User: The target is a DUF4279 domain-containing protein from Eubacteriales, and the binder is a minibinder of 66 residues.
Target sequence: MTRRQNPLSKPQSQLVLLIAGEALDFDAISEALGLASTDTRRKGEVINRLPLIQAESDEWYHEVELTESNDVDTAMNDLLETLAQHKDKLAAIKERYTIILRMHVKSDYARIFYRLMPDTLARLAKTGVPLEVSVLSWGRMPFQTGDEEAR
Starting binder sequence: DEEEEEALEKLAEIYEELGEGPEVDPDSPPELLGPVREKAEEMGEEAAEKIMDLFEEVMENLVFSQ

The two are predicted to dock like this:
């Protein structure tokens, strides 16, 4: 085992816009928001076999990978700018469907750090869209490795 | 495909041996990593690699798809 456990030293996290509901028109949603879907699911689709997880509704996803060069604050602001440009369509979606921003955090380290600047939080709040953060930290890398402990 | 089904069956057997059954607590994935690995390694290094890849994928789906 290497000291860093490559590629385990590359946390993979995502910022996700989710729209969920019944009988979604995926292409219409993408066109309305100016965002391509990165994944879609129909109600009943098997997500996971063990344990069994099936989609409880139709789901439209726009997923943005968070990398060393694409931090969470930048990715959030880019997405929020797009939503602001389609404010009337966003409002219509909010009236009919579930819409959620999610941050999926995956890390081999116990310590996880992300920052959203105050202006970003203010812009997010104006959308009226909730932000959910889900974290899976495997904790299998030593806390004091050095390479991942900047702060 | 048939390799993936075999890995899934072996993973289900490991869950039963650990007392987890077919429904895994979404709060337990990090705690299960060590015990699952130990059982998977008993089945051979190549099989263990496939089982652990599947285990991590399944746990990510559990945590992030709900």
């Amino acid at each position: 085992m290497t000291r860093r456990q490559n590629p385990l030293s590359k946390p993979q996290s995502q910022l996700v816009l989710l729209i969920a509901g019944e009988a979604l028109d995926f292409d219409a949603i993408s066109e309305a928001l100016g965002l391509a879907s990165t994944d879609t699911r129909r109600k009943g689709e098997v997500i996971n076999r063990l344990p069994l997880i099936q989609a409880e509704s139709d789901e439209w996803y726009h997923e943005v990978e968070l990398t060393e060069s694409n931090d969470v604050d930048t990715a959030m602001n880019d997405l929020l700018e797009t939503l602001a440009q389609h404010k009337d369509k966003l409002a219509a979606i909010k009236e009919r469907y579930t819409i959620i921003l999610r941050m999926h955090v995956k890390s081999d380290y116990a310590r996880i750090f992300y920052r959203l600047m105050p202006d970003t939080l203010a812009r997010l709040a104006k959308t009226g869209v909730p932000l959910e953060v889900s974290v899976l930290s495997w904790g299998r890398m030593p806390f004091q490795t050095g390479d991942e402990e900047a702060r | 495909d048939e390799e993936e089904e075999e890995a899934l069956e072996k993973l289900a057997e490991i869950y039963e041996e650990l007392g987890e059954g077919p429904e895994v607590d979404p709060d337990s994935p990090p705690e299960l990593l060590g015990p699952v690995r130990e059982k998977a390694e008993e089945m051979g290094e190549e099989a263990a690699e496939k089982i652990m890849d599947l285990f991590e994928e399944v746990m990510e789906n559990l945590v992030f798809s709900q």
Where on the target does the binder sit?

Expert: It sits on a patch built from strands and loops. The strands offer Arg102, His104, Val105, Lys106 and Ser134 to Ser137. The loops add Ile47 to Pro51, Ile53, Asp108, Trp138 and Arg151. The surface is therefore mixed: greasy spots at Leu50, Leu136 and Trp138, with charged and polar groups between them. The binder is three helices, and helix 3 makes most of the contacts. Its Phe64 covers the strands, while its Asn61 hydrogen-bonds to the target's Asn48. Structures and verdicts on binding alike are computed here; none is a measurement.

User: Take a mutant with Y15Q in helix 1, E23K in a loop and R37K in helix 2. How does it do?

Expert: In the starting design, Tyr15 packs on the target's Leu50, Glu23 only grazes Pro51, and Arg37 lies near Arg140, a like charge. The predicted effect is negative, so the starting design remains the best design so far. The model gives no reliable placement for this mutant, so its contacts can't explain the drop. E23K does reverse a charge near a site rich in arginine, which may hurt, but nothing separates the three mutations.

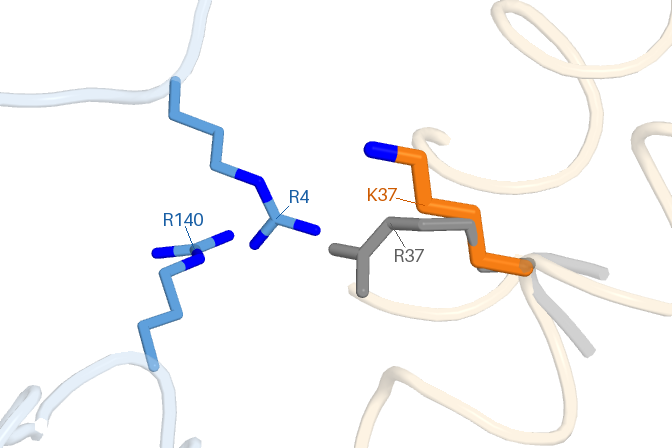
R37K in close-up, with the old side chain gray, the new one orange, and the target's Arg4 and Arg140 blue. Throughout, dashed lines are the polar contacts of just the one model drawn; some don't hold up in repeat predictions, and the text doesn't count them.

User: What about P29V, at the start of helix 2?

Expert: Pro29 packs on the target's Trp138. The P29V mutant ranks higher and becomes the best design so far. Val29 now rests on the target's Pro51 instead, and Phe64 loses its backbone hydrogen bond to His104. One contact is exchanged and another lost, so the contacts don't explain the gain.

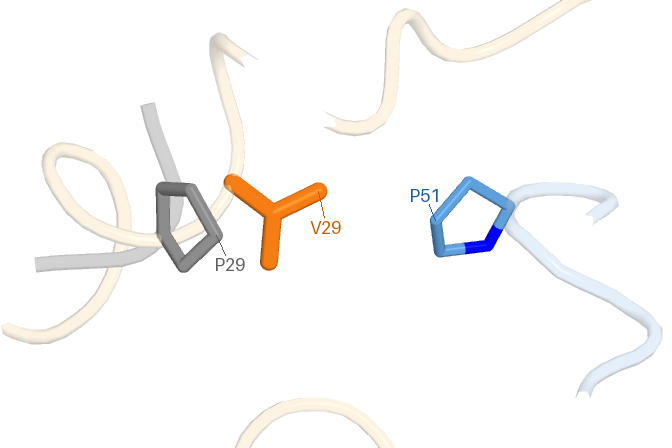
P29V, with the old binder laid onto the new pose and the target's Pro51 drawn.

User: Next, helix 3 takes E56K, V58Q and L62F together. What did those residues do before?

Expert: Glu56 packs on the target's Trp138, Val58 on Asn48 and Pro51, and Leu62 on Ile53. With all three mutations the design ranks higher, and they are carried forward. Lys56 keeps Trp138 and adds a salt bridge with the target's Asp108. The side chain of Gln58 hydrogen-bonds to the backbone of Arg49 and Leu50, and Phe62 touches Pro51 as well as Ile53. A likely reason is that charged and polar side chains now meet suitable partners, though the mutations aren't tested apart.

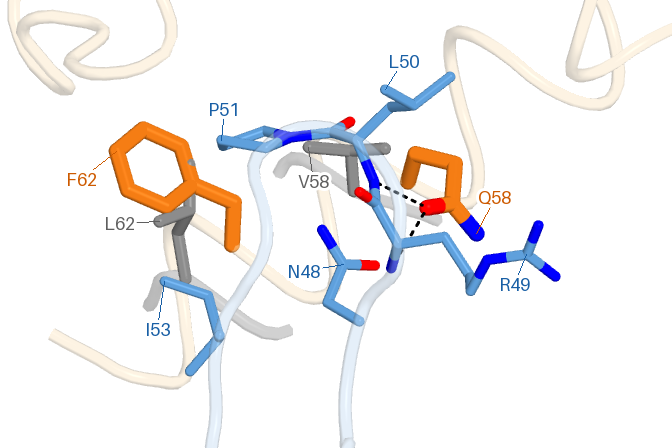
V58Q and L62F beside the target's Asn48, Arg49, Leu50, Pro51 and Ile53.

User: Now L8V in helix 1, Q58N and F62Y in helix 3, and Q66K at the C-terminal end. Does that mutant move up or down?

Expert: Leu8 packs on the target's Arg49 and Leu50, Gln58 makes the hydrogen bonds just described, Phe62 packs on Pro51 and Ile53, and Gln66 hardly makes contact. The mutant ranks far lower and is dropped. Val8 loses Arg49, Tyr62 loses Pro51, and Asn58 keeps a hydrogen bond only to the backbone of Leu50. Asn58's shorter side chain may be part of the problem, but four mutations share the result.

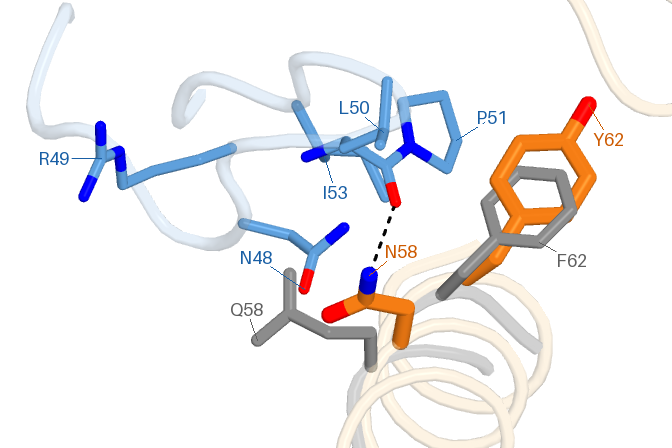
Q58N and F62Y, drawn with the target's Asn48, Arg49, Leu50, Pro51 and Ile53.

User: Consider L33K in helix 2 with K56E and Q58R in helix 3.

Expert: Leu33 packs on the target's Trp138, Lys56 pairs with Asp108, and Gln58 bonds along the loop from Asn48 to Leu50. The predicted effect is strongly negative, and the best design so far stands. Glu56 loses the salt bridge, and Arg58 sits close to the target's Arg49. Lys33 does gain contacts with Ala150 and Arg151. Charge is the plausible culprit: acid now faces Asp108, and two arginines crowd together.

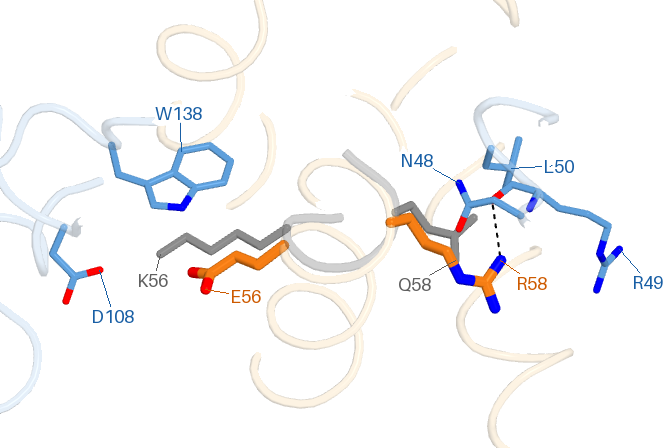
Q58R and K56E with the target's Asn48, Arg49, Leu50, Asp108 and Trp138.

User: Then three loop mutations, E20V, G21L and V24I, plus F62L in helix 3?

Expert: Glu20 and Gly21 have no steady contact with the target, Val24 packs on Pro51, and Phe62 packs on Pro51 and Ile53. This mutant ranks higher, and all four mutations join the best design so far. Leu62 touches the same two target residues as Phe62 did, and Gln58 gains a side-chain hydrogen bond to Asn48. Yet Ile24 now only brushes Pro51, and Met59, Glu60 and Phe64 each lose a contact. The contacts don't account for the improvement.

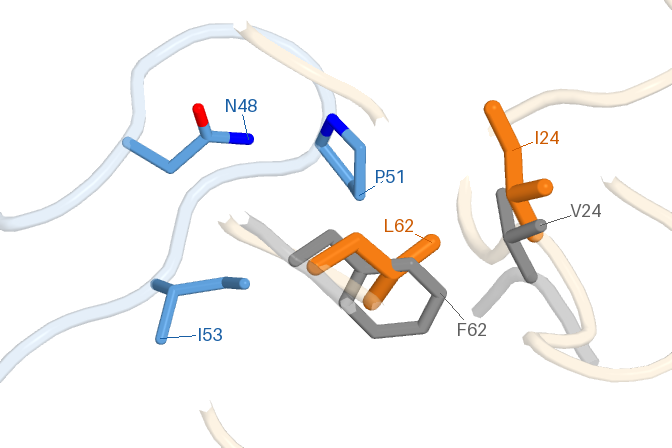
F62L and V24I near the target's Asn48, Pro51 and Ile53.

User: How about L11A in helix 1 with F55W, E60I and F64L in helix 3?

Expert: Leu11 packs on the target's Leu50 and Phe55 on Trp138. Glu60 forms a salt bridge with Lys106, and Phe64 spreads over His104, Val105, Lys106 and Ser134. The mutant ranks far lower and isn't kept. Ala11 scarcely reaches Leu50, Trp55 still packs on Trp138, and Leu64 no longer touches Lys106. Ile60 can't form the salt bridge, and Lys56 loses its own with Asp108. Lost charge pairing is a reasonable suspect, with no mutation isolated.

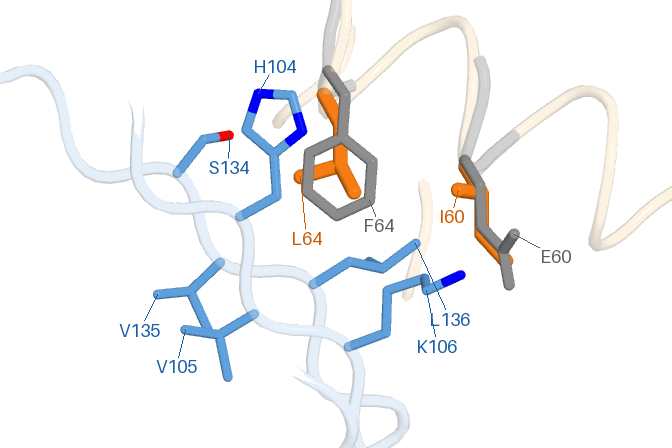
F64L and E60I against the target's His104, Val105, Lys106, Ser134, Val135 and Leu136.

User: A single mutation now: M59F, in helix 3.

Expert: Met59 packs on the target's Trp138. Although Phe is also hydrophobic, the M59F mutant ranks far lower, and Met59 stays. Phe59 keeps Trp138 and even adds Leu136, while the binder's Pro30 loses Leu136. The bulkier, stiffer ring may fit poorly here, though so large a drop isn't evident from the contacts.

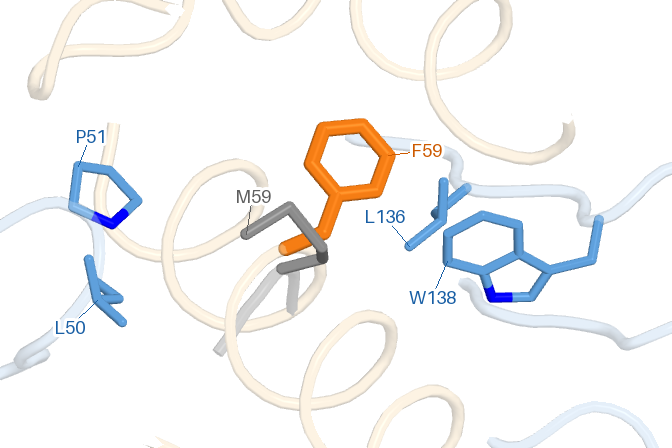
M59F, shown with the target's Leu50, Pro51, Leu136 and Trp138.

User: And L62P, also alone?

Expert: Leu62 packs on the target's Pro51 and Ile53 from within helix 3. The predicted effect is strongly negative, so Leu62 remains. No dependable placement comes out of the model, leaving no new contacts to compare. Proline commonly disrupts helices, which probably matters here.

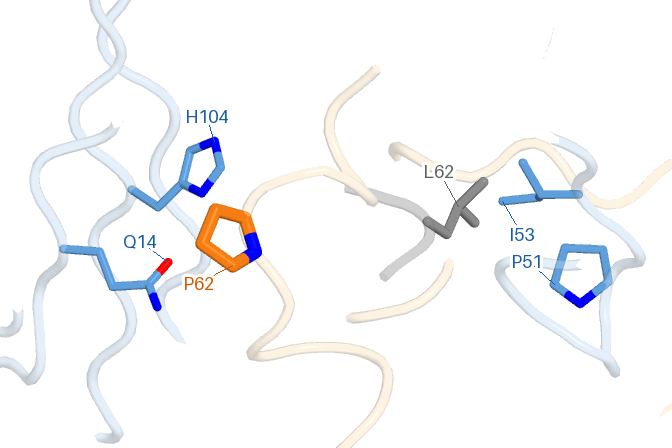
L62P laid onto the earlier design's pose, with the target's Gln14, Pro51, Ile53 and His104.

User: Suppose K56E and Q58R return, this time with L33S.

Expert: Leu33 packs on the target's Trp138, Lys56 bridges to Asp108, and Gln58 bonds to Asn48, Arg49 and Leu50. Again the mutant ranks far lower, and the best design so far is unchanged. Glu56 finds a new salt bridge with the target's Arg140, but Arg58 keeps only Asn48. Ser33 still touches Trp138, though it is smaller and polar. The lost hydrogen bonds along the loop may outweigh the new salt bridge.

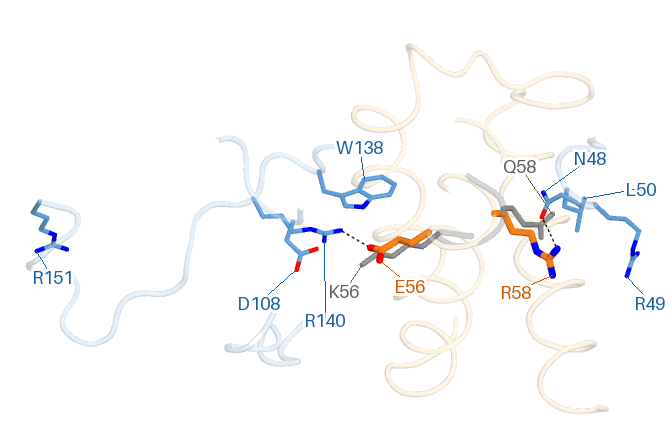
Q58R and K56E with the target's Asn48, Arg49, Leu50, Asp108, Trp138, Arg140 and Arg151.

User: What if K56E comes with I24L, L33M and E60L?

Expert: Ile24 barely meets the target's Pro51, Leu33 packs on Trp138, Lys56 pairs with Asp108, and Glu60 pairs with Lys106. This mutant too ranks far lower and is set aside. Leu24 and Met33 keep the old contacts. Glu56 now pairs with Lys106, while Leu60 packs on Lys106 and Leu136. Two salt bridges have become one, a plausible cost within a group of four.

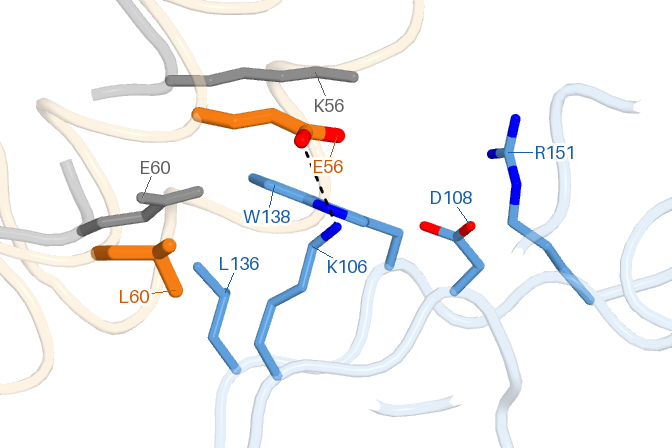
K56E and E60L near the target's Lys106, Asp108, Leu136, Trp138 and Arg151.

User: Try larger side chains in helix 1, L8W and A12F, with N61L in helix 3.

Expert: Leu8 packs on the target's Arg49 and Leu50, Ala12 on Leu50, and Asn61 hydrogen-bonds to Asn48. The predicted effect is strongly negative, and none of the three is kept. Trp8 and Phe12 both pack on Leu50, but Arg49 is lost. Leu61 gains Ile53 and gives up its hydrogen bond, and Gln58 loses its backbone bond to Asn48. Leaving the polar Asn48 less well paired may contribute.

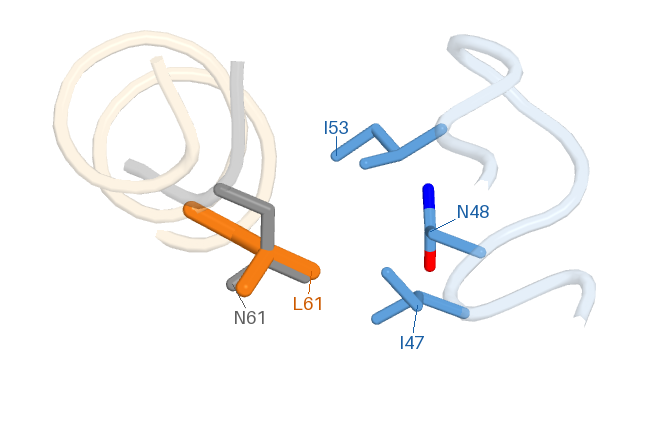
N61L beside the target's Ile47, Asn48 and Ile53.

User: What does V63S do in helix 3?

Expert: Val63 packs on the target's Leu136. The V63S mutant ranks lower, so valine stays. Ser63 still touches Leu136 and adds a backbone hydrogen bond to Ser134. A small polar side chain is probably a poorer match for leucine.

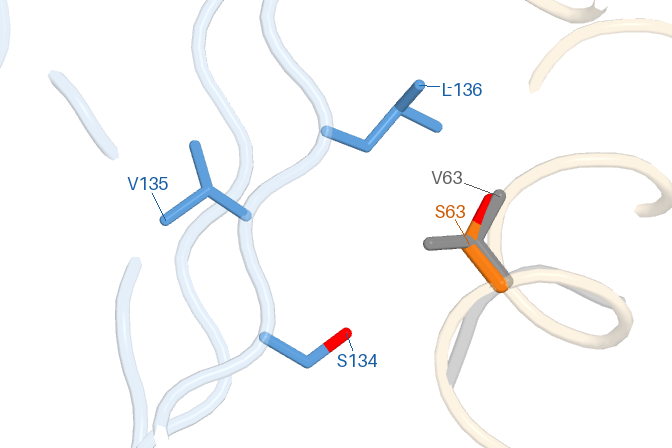
V63S with the target's Ser134, Val135 and Leu136.

User: Would a larger hydrophobic residue, V63L, behave differently?

Expert: The starting contact is the same, Val63 on the target's Leu136. V63L also ranks lower, and the best design so far holds. Leu63 keeps Leu136, but the binder's Pro30 loses that residue and Phe64 loses Val105. The extra bulk may disturb its neighbors.

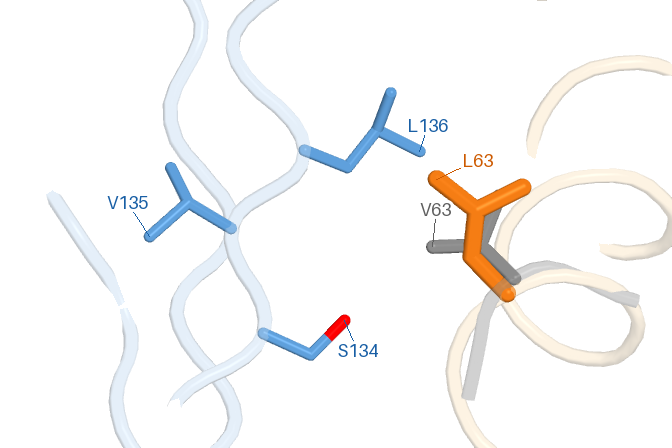
V63L with the target's Ser134, Val135 and Leu136.

User: Back in helix 1, how does Y15L compare?

Expert: Tyr15 packs on the target's Leu50. The predicted effect is neutral: the mutant ranks about level, and Tyr15 is retained. Leu15 only skims Leu50, which suggests that this contact adds little.

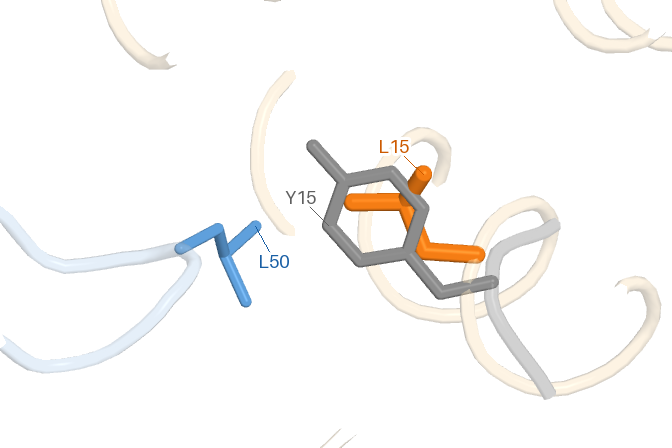
Y15L, with the target's Leu50 drawn.

User: And F55V, Q58N and N61Q together in helix 3?

Expert: Phe55 packs on the target's Trp138, Gln58 bonds to Asn48, Arg49 and Leu50, and Asn61 bonds to Asn48. The mutant ranks far lower and is not adopted. Val55 has no steady contact, Asn58 holds only the backbone of Leu50, and Gln61 turns to the backbone of Ile47. The whole binder shifts as well. Losing the aromatic ring and several hydrogen bonds could explain this, but the shares can't be divided.

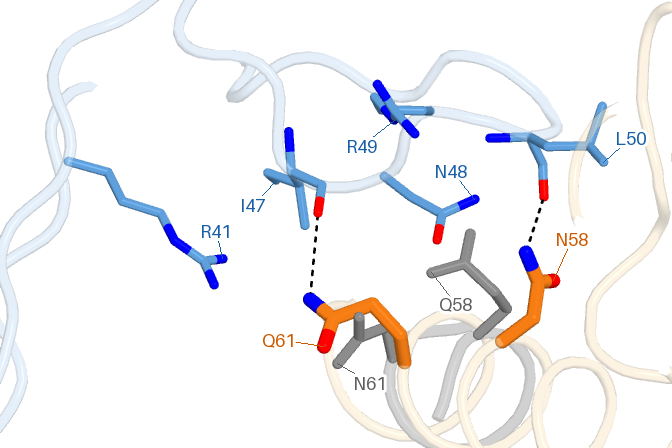
Q58N and N61Q with the target's Arg41, Ile47, Asn48, Arg49 and Leu50.

User: Which design ends up on top, and what does it carry?

Expert: The overall best is the design reached with E20V, G21L, V24I and F62L, on top of P29V, E56K and V58Q. Position 62 is therefore leucine again, as at the start. It ranks far higher than the starting design, with a confidently modelled interface.
Final binder sequence: DEEEEEALEKLAEIYEELGVLPEIDPDSVPELLGPVREKAEEMGEEAAEKIMDLFKEQMENLVFSQ

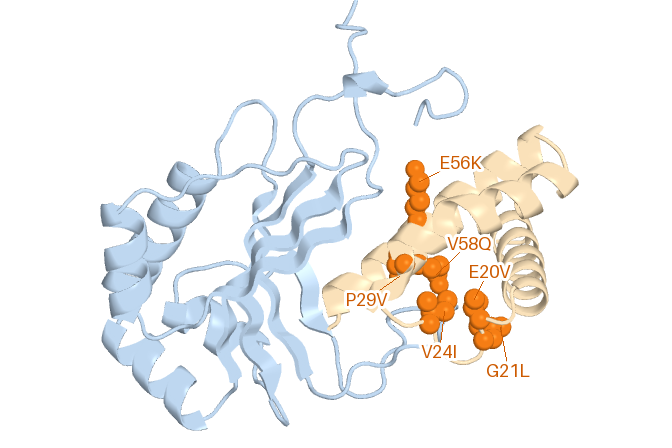
The whole final complex, with the target pale blue, the binder pale orange, and side chains that differ from the start as orange spheres.

User: So what does this target want from a binder?

Expert: The predictions favor a helix 3 that alternates greasy and polar contacts. At 56, lysine suits the target's Asp108; every mutant with glutamate restored there ranks far lower, though always with Leu33 changed too. At 58, glutamine suits the loop from Asn48 to Leu50, while asparagine and arginine appear only in losing groups. Glu60 pairs with Lys106 and Asn61 with Asn48, and replacing either coincides with a large drop, again in company.

The hydrophobic positions are particular about shape. Met59 is favored over phenylalanine, and Val63 over both serine and leucine, each tested alone. Position 62 accepts leucine or phenylalanine but not proline. Phe55 on Trp138 and Phe64 over the strands look worth keeping, on less certain evidence. In helix 1, Leu8 and Leu11 cover Leu50, while position 15 tolerates leucine. What the predictions advise against is proline within helix 3, extra bulk at 59 or 63, and, more tentatively, positive charge beside Arg49 or the loss of the partners for Asp108 and Lys106.